The target was a TransThyretin-Related family domain from Caenorhabditis elegans: MHFFLRLVFLIYGLQALTKFRFTGEFKCKHKFLRSHVVVYEDDEVFDNVISKHHYVFHTNAPHMYLVEAEDTNDGLPKFLDSYFELYMIIVHDCTDNGKYKLLTVDLGSYYIKDGQYDETRNIDLNNAGEWTNEVIGTKAMVMSKIFIFNV

The starting design was a 68-residue minibinder: MRLNRKQTIETLQKMSDDELEQVADIAMTQFRANGIGPGDILSEDELAEYIRYAVALVLIIEAKKKQQ

The site lay across the target's strands and adjoining loops. Helix 2 of the binder rested near target His53, His54 and Val56. Helix 3 covered a largely hydrophobic surface formed by target Tyr55, Phe57, Pro62, Met64, Tyr65 and Leu66, with the charged Arg21, Glu25, Lys52 and Glu68 around its edge.

All structures and binding effects described here came from computation, and none was checked by experiment. Each mutant was made from, and compared with, the best design so far, called the baseline.

## Mutant 1: Y53N

Replacing Tyr53 in binder helix 3 with asparagine was predicted to be harmful. The tyrosine had packed against target Tyr55 and Leu66 and hydrogen-bonded to the Leu66 backbone, whereas the mutant could not be placed reliably on the target. Asparagine can form hydrogen bonds, but it probably lacked the reach and broad surface of a ring. The starting design remained the baseline.

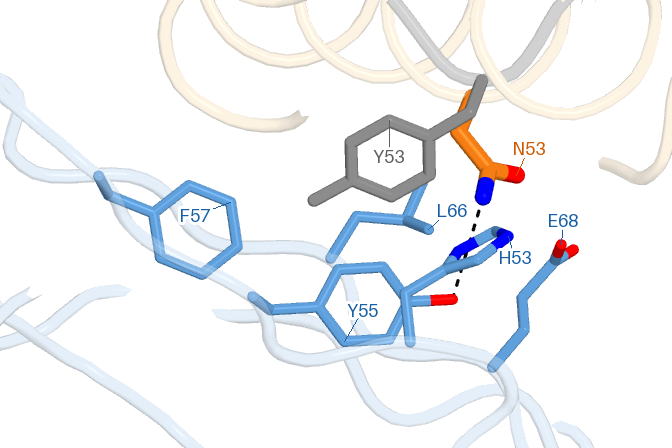
Y53N is shown near target Tyr55 and Leu66, with the old side chain in gray, the new one in orange and target residues in blue. In every panel, a dashed line is a polar contact in that particular model; the text goes by what most predictions agree on, which may be fewer bonds.

## Mutant 2: E49F

Phenylalanine in place of Glu49, also in helix 3, was expected to hurt badly. The glutamate had only grazed target Lys52, yet without it the model found no convincing binding arrangement. So light a contact did not account for so large an effect, and the substitution was dropped.

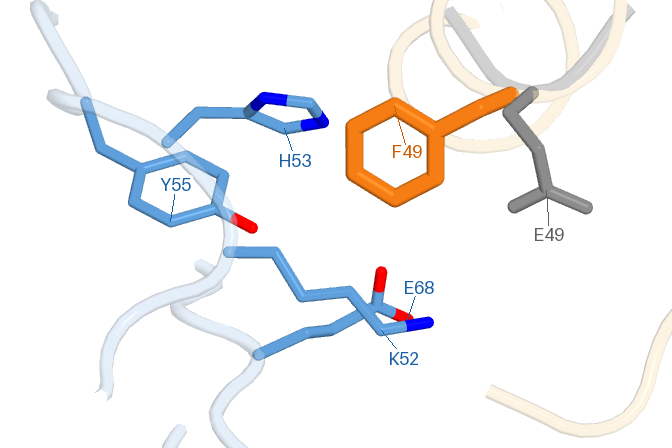
E49F is shown near target Lys52, His53, Tyr55 and Glu68, with the mutant laid onto the earlier design's pose.

## Mutant 3: E49Q

Glutamine at the same position was predicted to be very harmful too. It keeps nearly the shape of glutamate while removing the charge, and again the binder's placement became uncertain. Lost attraction to target Lys52 might have mattered in this background, but the contacts could not establish that. Glu49 stayed.

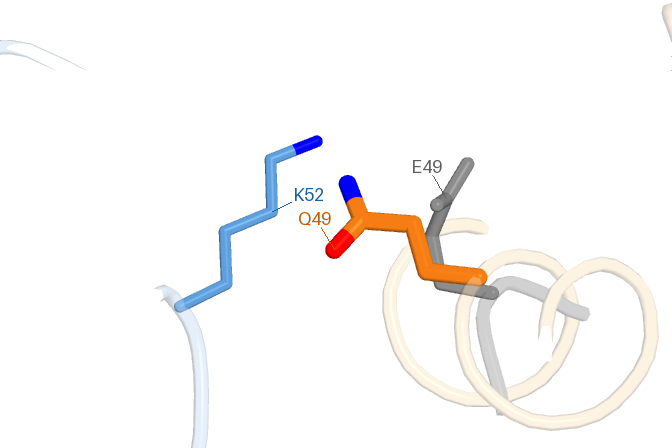
E49Q is shown beside target Lys52.

## Mutant 4: K64H

Changing binder Lys64, late in helix 3, to histidine was expected to help. The lysine had formed a salt bridge with target Glu25 and packed against target Pro62 and Met64. Histidine gave up the bridge but kept the packing, while binder Leu57 gained contact with target Leu66. The salt bridge was evidently dispensable, though the source of the gain was unclear. This mutant became the baseline.

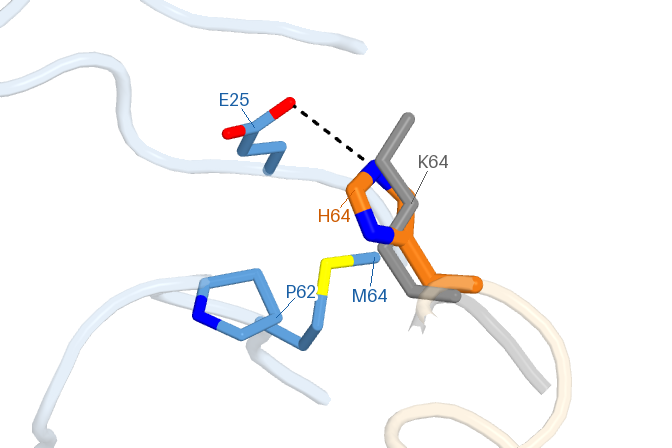
K64H is shown with target Glu25, Pro62 and Met64.

## Mutant 5: Y53H

Histidine was predicted to be helpful in place of binder Tyr53 as well. Like tyrosine, it packed against target Tyr55 and Leu66 and hydrogen-bonded to the Leu66 backbone. Nearby, binder Glu49 no longer sat close to the like-charged target Glu68. A compact ring may have preserved the packing that asparagine could not offer while letting its neighbors settle more comfortably. Y53H was carried forward.

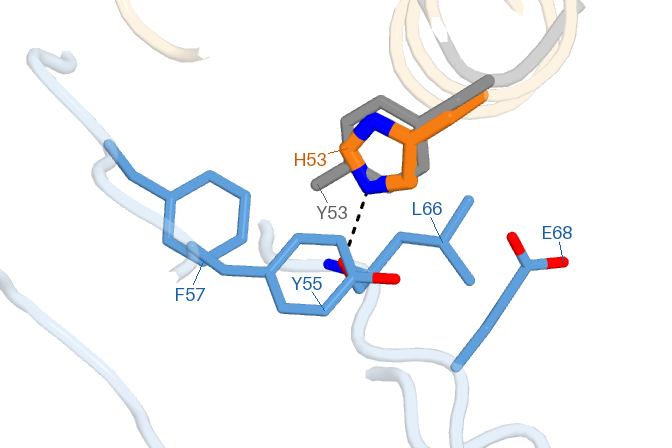
Y53H is shown with target Tyr55, Phe57, Leu66 and Glu68.

## Mutant 6: I60F

Enlarging Ile60 in binder helix 3 to phenylalanine was expected to hurt. Isoleucine had rested on target Met64 and Leu66. The ring kept Leu66 but traded Met64 for the more polar Arg21 and Thr23, and binder Lys65 lost its contact with target Pro62. The added bulk seemed to fit the hydrophobic patch less well, so Ile60 was retained.

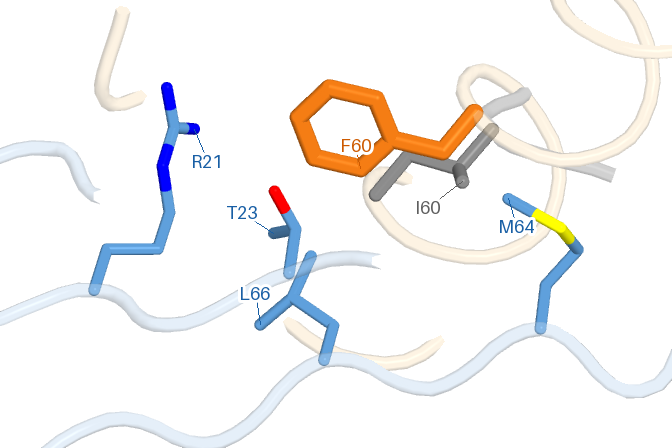
I60F is shown among target Arg21, Thr23, Met64 and Leu66.

## Mutant 7: E49M

Methionine at binder position 49 was predicted to be harmless. In this baseline Glu49 formed a salt bridge with target Lys52, which methionine replaced with packing against Lys52 and target His53. Binder Tyr50 lost its hydrogen bond to that histidine, while binder Gln30 came to rest against it. Binder Arg2 left the vicinity of target Lys52 and paired with target Asp118.

These gains and losses may have canceled. A negative charge at position 49 was therefore not essential, at least in this background. The baseline was unchanged.

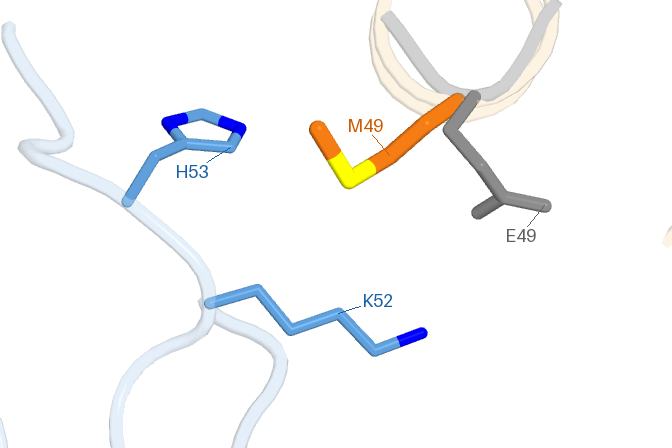
E49M is shown with target Lys52 and His53.

## Mutant 8: E49D and A56E

Two substitutions in helix 3, Glu49 to aspartate and Ala56 to glutamate, were together expected to help. Asp49 preserved the salt bridge with target Lys52. Where Ala56 had merely brushed target Leu66, Glu56 reached target Arg21 and formed a new salt bridge. Both acidic side chains lay near target Glu68, but the added attraction apparently outweighed that repulsion. This comparison alone could not divide the credit, and both substitutions entered the baseline.

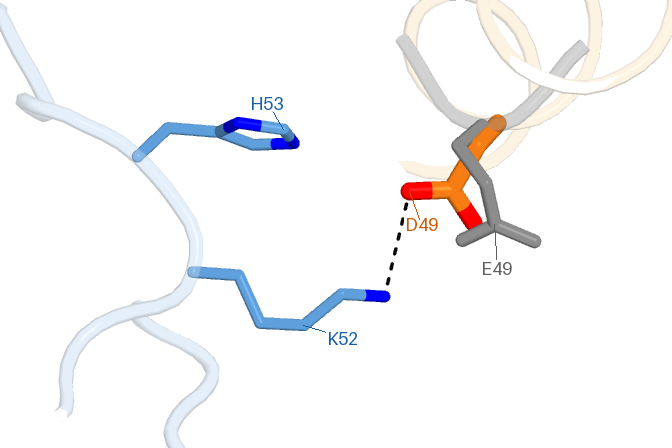
E49D is shown with target Lys52 and His53.

## Mutant 9: M1L

Leucine in place of the binder's first residue, Met1, was predicted to make little difference. The methionine, in a terminal loop, had lightly touched target Arg21 and Asp118, and leucine made an equally faint contact with target Gln116. Neither appeared to anchor the binder, and the substitution was not kept.

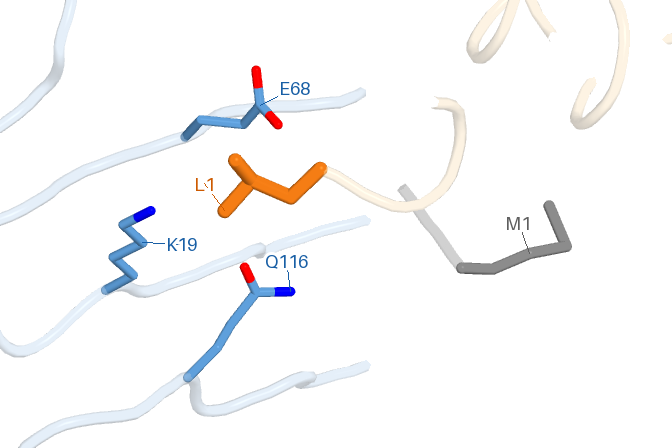
M1L is shown near target Lys19, Glu68 and Gln116, with the old binder laid onto the new pose.

## Mutant 10: T29V

Swapping Thr29 in binder helix 2 for valine was expected neither to help nor to hurt. These similarly shaped side chains both packed against target Val56 and His58, suggesting that the threonine hydroxyl added little. The baseline kept Thr29.

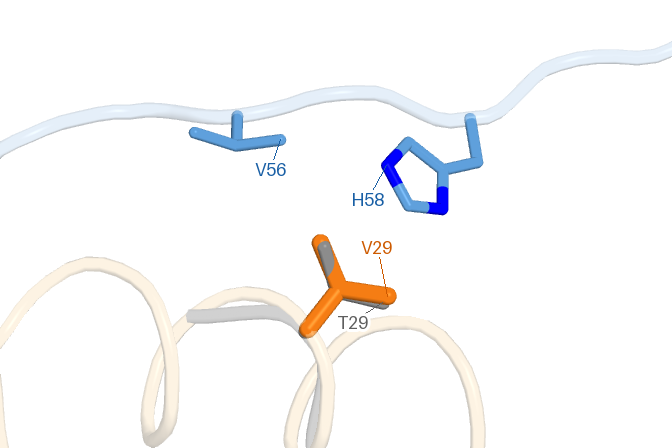
T29V is shown against target Val56 and His58.

## Mutant 11: A33G

The predicted effect of trimming Ala33 in helix 2 to glycine was neutral. Alanine's packing on target Val56 gave way to glancing contacts with target His54, Val56 and Gly137. Meanwhile, binder Gln30 packed against target Tyr55 and binder Asp49 hydrogen-bonded to target His53, perhaps making up for the missing methyl group. Ala33 stayed.

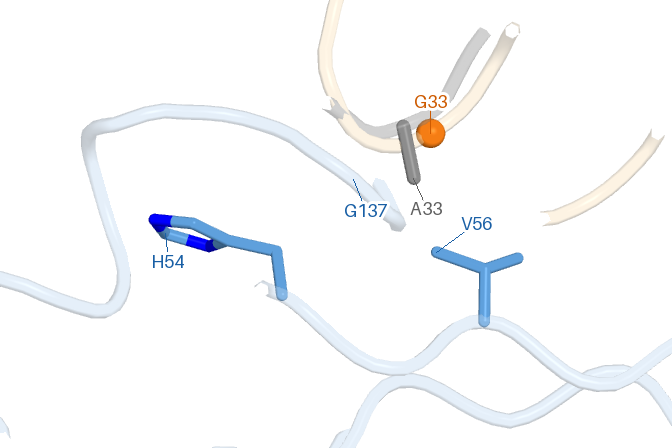
A33G is shown near target His54, Val56 and Gly137.

## Mutant 12: R52L and L57F

Changing Arg52 to leucine and Leu57 to phenylalanine, both in binder helix 3, was predicted to be harmful. Arg52 had formed a salt bridge with target Glu68, although it also lay near the like-charged target Lys52. Leucine there made no lasting contact. The new phenylalanine touched the same target residues as Leu57 had: Phe57, Met64, Tyr65 and Leu66.

Helix 2 also adjusted, with Thr29 losing target His58 while Gln30 and Ala33 gained contacts. The lost salt bridge or crowding by the larger ring could have been responsible, but neither substitution was tried alone. Both were discarded.

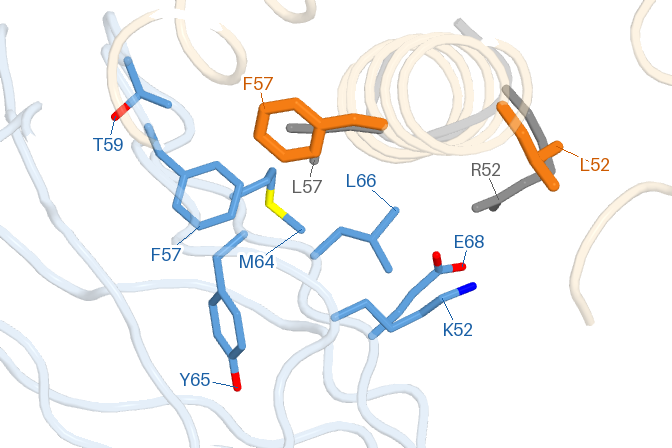
L57F and R52L are shown with target residues including Lys52, Phe57, Met64, Leu66 and Glu68.

## Mutant 13: R32A

Cutting Arg32 in binder helix 2 back to alanine was expected to be harmless. The arginine had only skimmed target Gly137, and alanine had no consistent partner, so little was apparently at stake. The baseline stood.

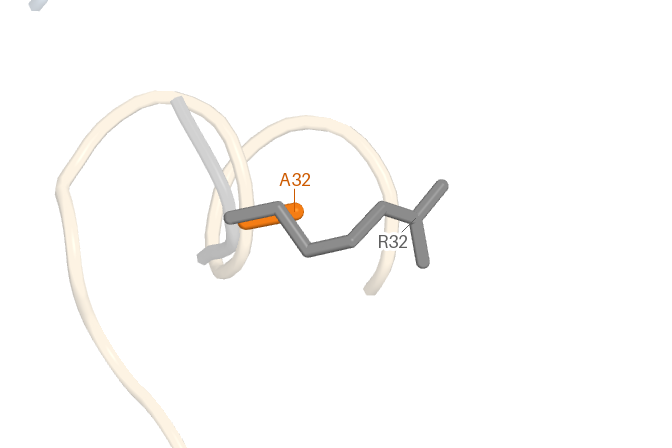
R32A is shown with no target residue close enough to be drawn.

## Mutant 14: H53F

Phenylalanine at binder position 53 was predicted to serve about as well as histidine. It could not hydrogen-bond to the backbone of target Leu66, but it kept the packing on target Tyr55 and Leu66 and added target Phe57. Together with the asparagine result, this suggested that a ring mattered more than the hydrogen bond. His53 remained in the binder.

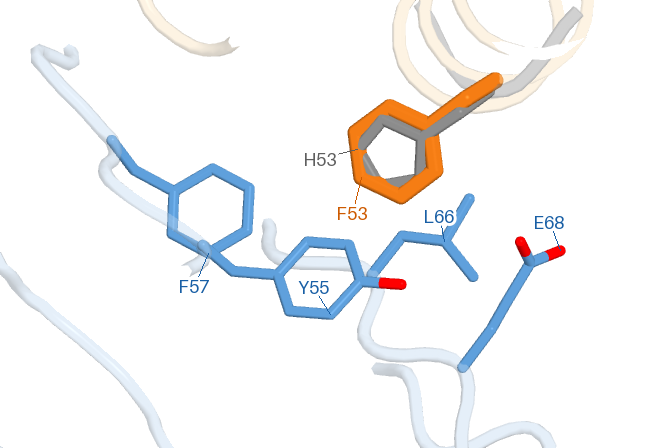
H53F is shown with target Tyr55, Phe57, Leu66 and Glu68.

## Mutant 15: H64K

Returning binder His64 to lysine was expected to have little effect. The salt bridge with target Glu25 reappeared, and packing on target Pro62 and Met64 persisted. Binder Ala33 also gained contact with target Gly137, and binder Ile61 with Pro62. Histidine's earlier advantage thus seemed to depend on the surrounding sequence, which had since changed. With no clear gain from lysine, His64 stayed.

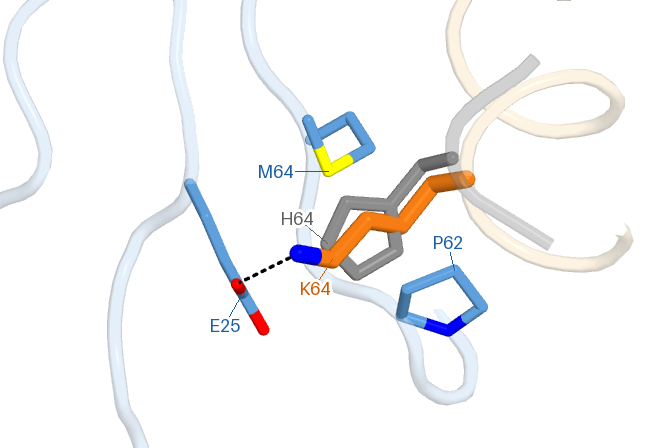
H64K is shown with target Glu25, Pro62 and Met64.

## Mutant 16: H64S

Serine at binder position 64 was likewise predicted to be harmless. Even this small side chain lay against target Pro62 and Met64, as histidine had, and binder Ala33 gained a backbone hydrogen bond with target Lys139. In this background the position appeared to need neither a ring nor a charge. The baseline did not change.

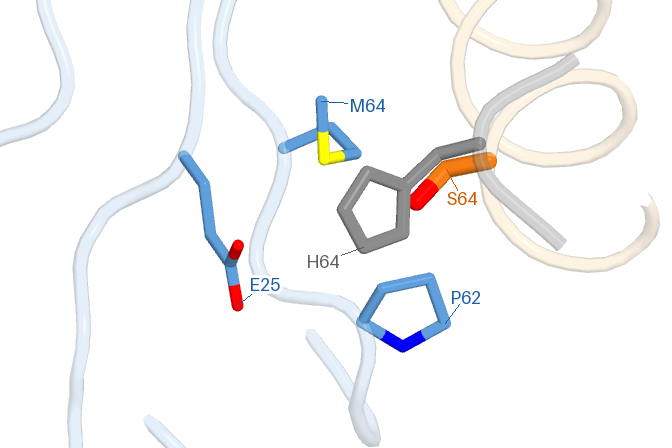
H64S is shown with target Glu25, Pro62 and Met64.

## Mutant 17: T29G and E56K

Glycine for binder Thr29, combined with lysine for binder Glu56, was expected to hurt. Gly29 lost target His58 and scarcely reached target Val56. Lys56 exchanged the salt bridge to target Arg21 for one to target Glu68. In helix 2, Ala33 shifted from target Val56 toward Gly137, while Gln30 gained packing on Val56.

Thinner packing, glycine's tendency to loosen helices and the loss of the Arg21 pairing were all plausible causes, but they could not be separated. Neither substitution was adopted.

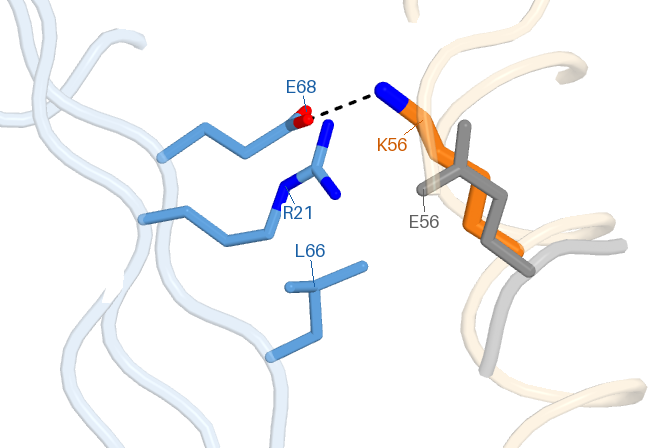
E56K is shown with target Arg21, Leu66 and Glu68.

## Mutant 18: D49E

Restoring glutamate at binder position 49 was predicted to be neutral. It kept the salt bridge with target Lys52 and avoided aspartate's close approach to target Glu68. Because this undid half of mutant 8 at no clear cost, it pointed to A56E as the main source of that gain. Asp49 remained in the baseline.

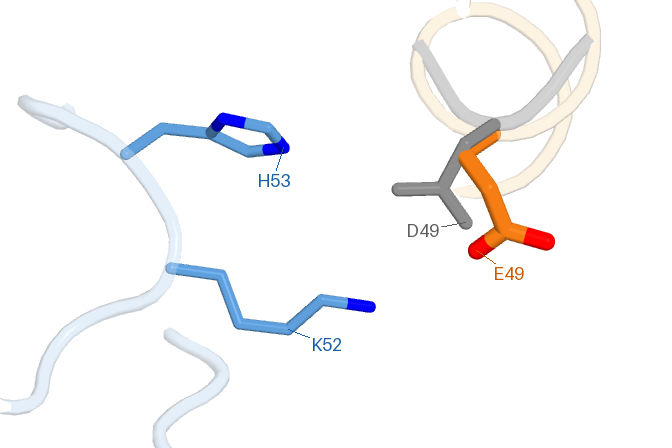
D49E is shown with target Lys52 and His53.

## Mutant 19: R32T

Threonine in place of binder Arg32 was expected to be harmless. Both side chains only skimmed target Gly137, which agreed with the alanine result in marking this position as peripheral. The substitution was not carried forward.

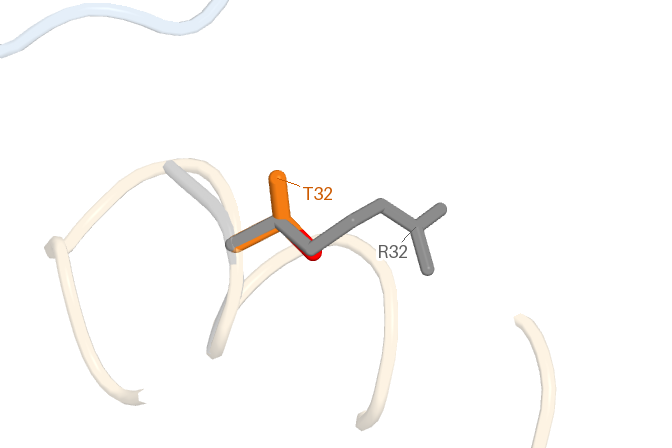
R32T is shown with no target residue near enough to be drawn.

## The final design and its interface

The best design overall was mutant 8, which carried E49D, Y53H, A56E and K64H. It was predicted to bind far better than the starting design, and its interface was modeled with confidence.

Its sequence was: MRLNRKQTIETLQKMSDDELEQVADIAMTQFRANGIGPGDILSEDELADYIRHAVELVLIIEAHKKQQ

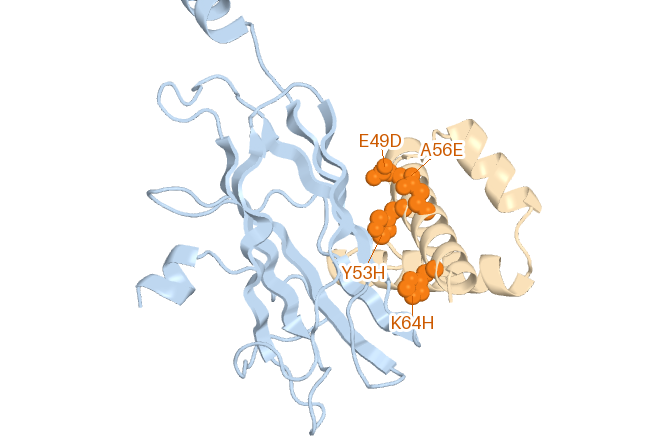
The whole final complex is shown with the target in pale blue, the binder in pale orange and the side chains that differ from the start as orange spheres.

The predictions favored a hydrophobic face on binder helix 3, with Leu57, Ile60 and Ile61 covering the patch around target Met64 and Leu66. Binder position 53 needed a ring against target Tyr55 and Leu66, and histidine or phenylalanine suited it best. Helix 2 supported this core through a small branched side chain at position 29, packed on target Val56 and His58. Its Gln30 and Asn34, which were never varied, hydrogen-bonded to the target backbone.

Around the core, the models favored glutamate at binder position 56 to pair with target Arg21, and the best design retained Arg52 opposite target Glu68. Either acidic residue suited position 49 beside target Lys52, and methionine was tolerated in the one background tried. Binder positions 1, 32, 33 and 64 accepted other side chains in the final background, and a salt bridge to target Glu25 offered no predicted advantage.

The predictions argued against asparagine at binder position 53, a bulky ring at position 60 and, at least in the starting background, phenylalanine or glutamine at position 49. They also disfavored R52L with L57F and T29G with E56K, although only as pairs.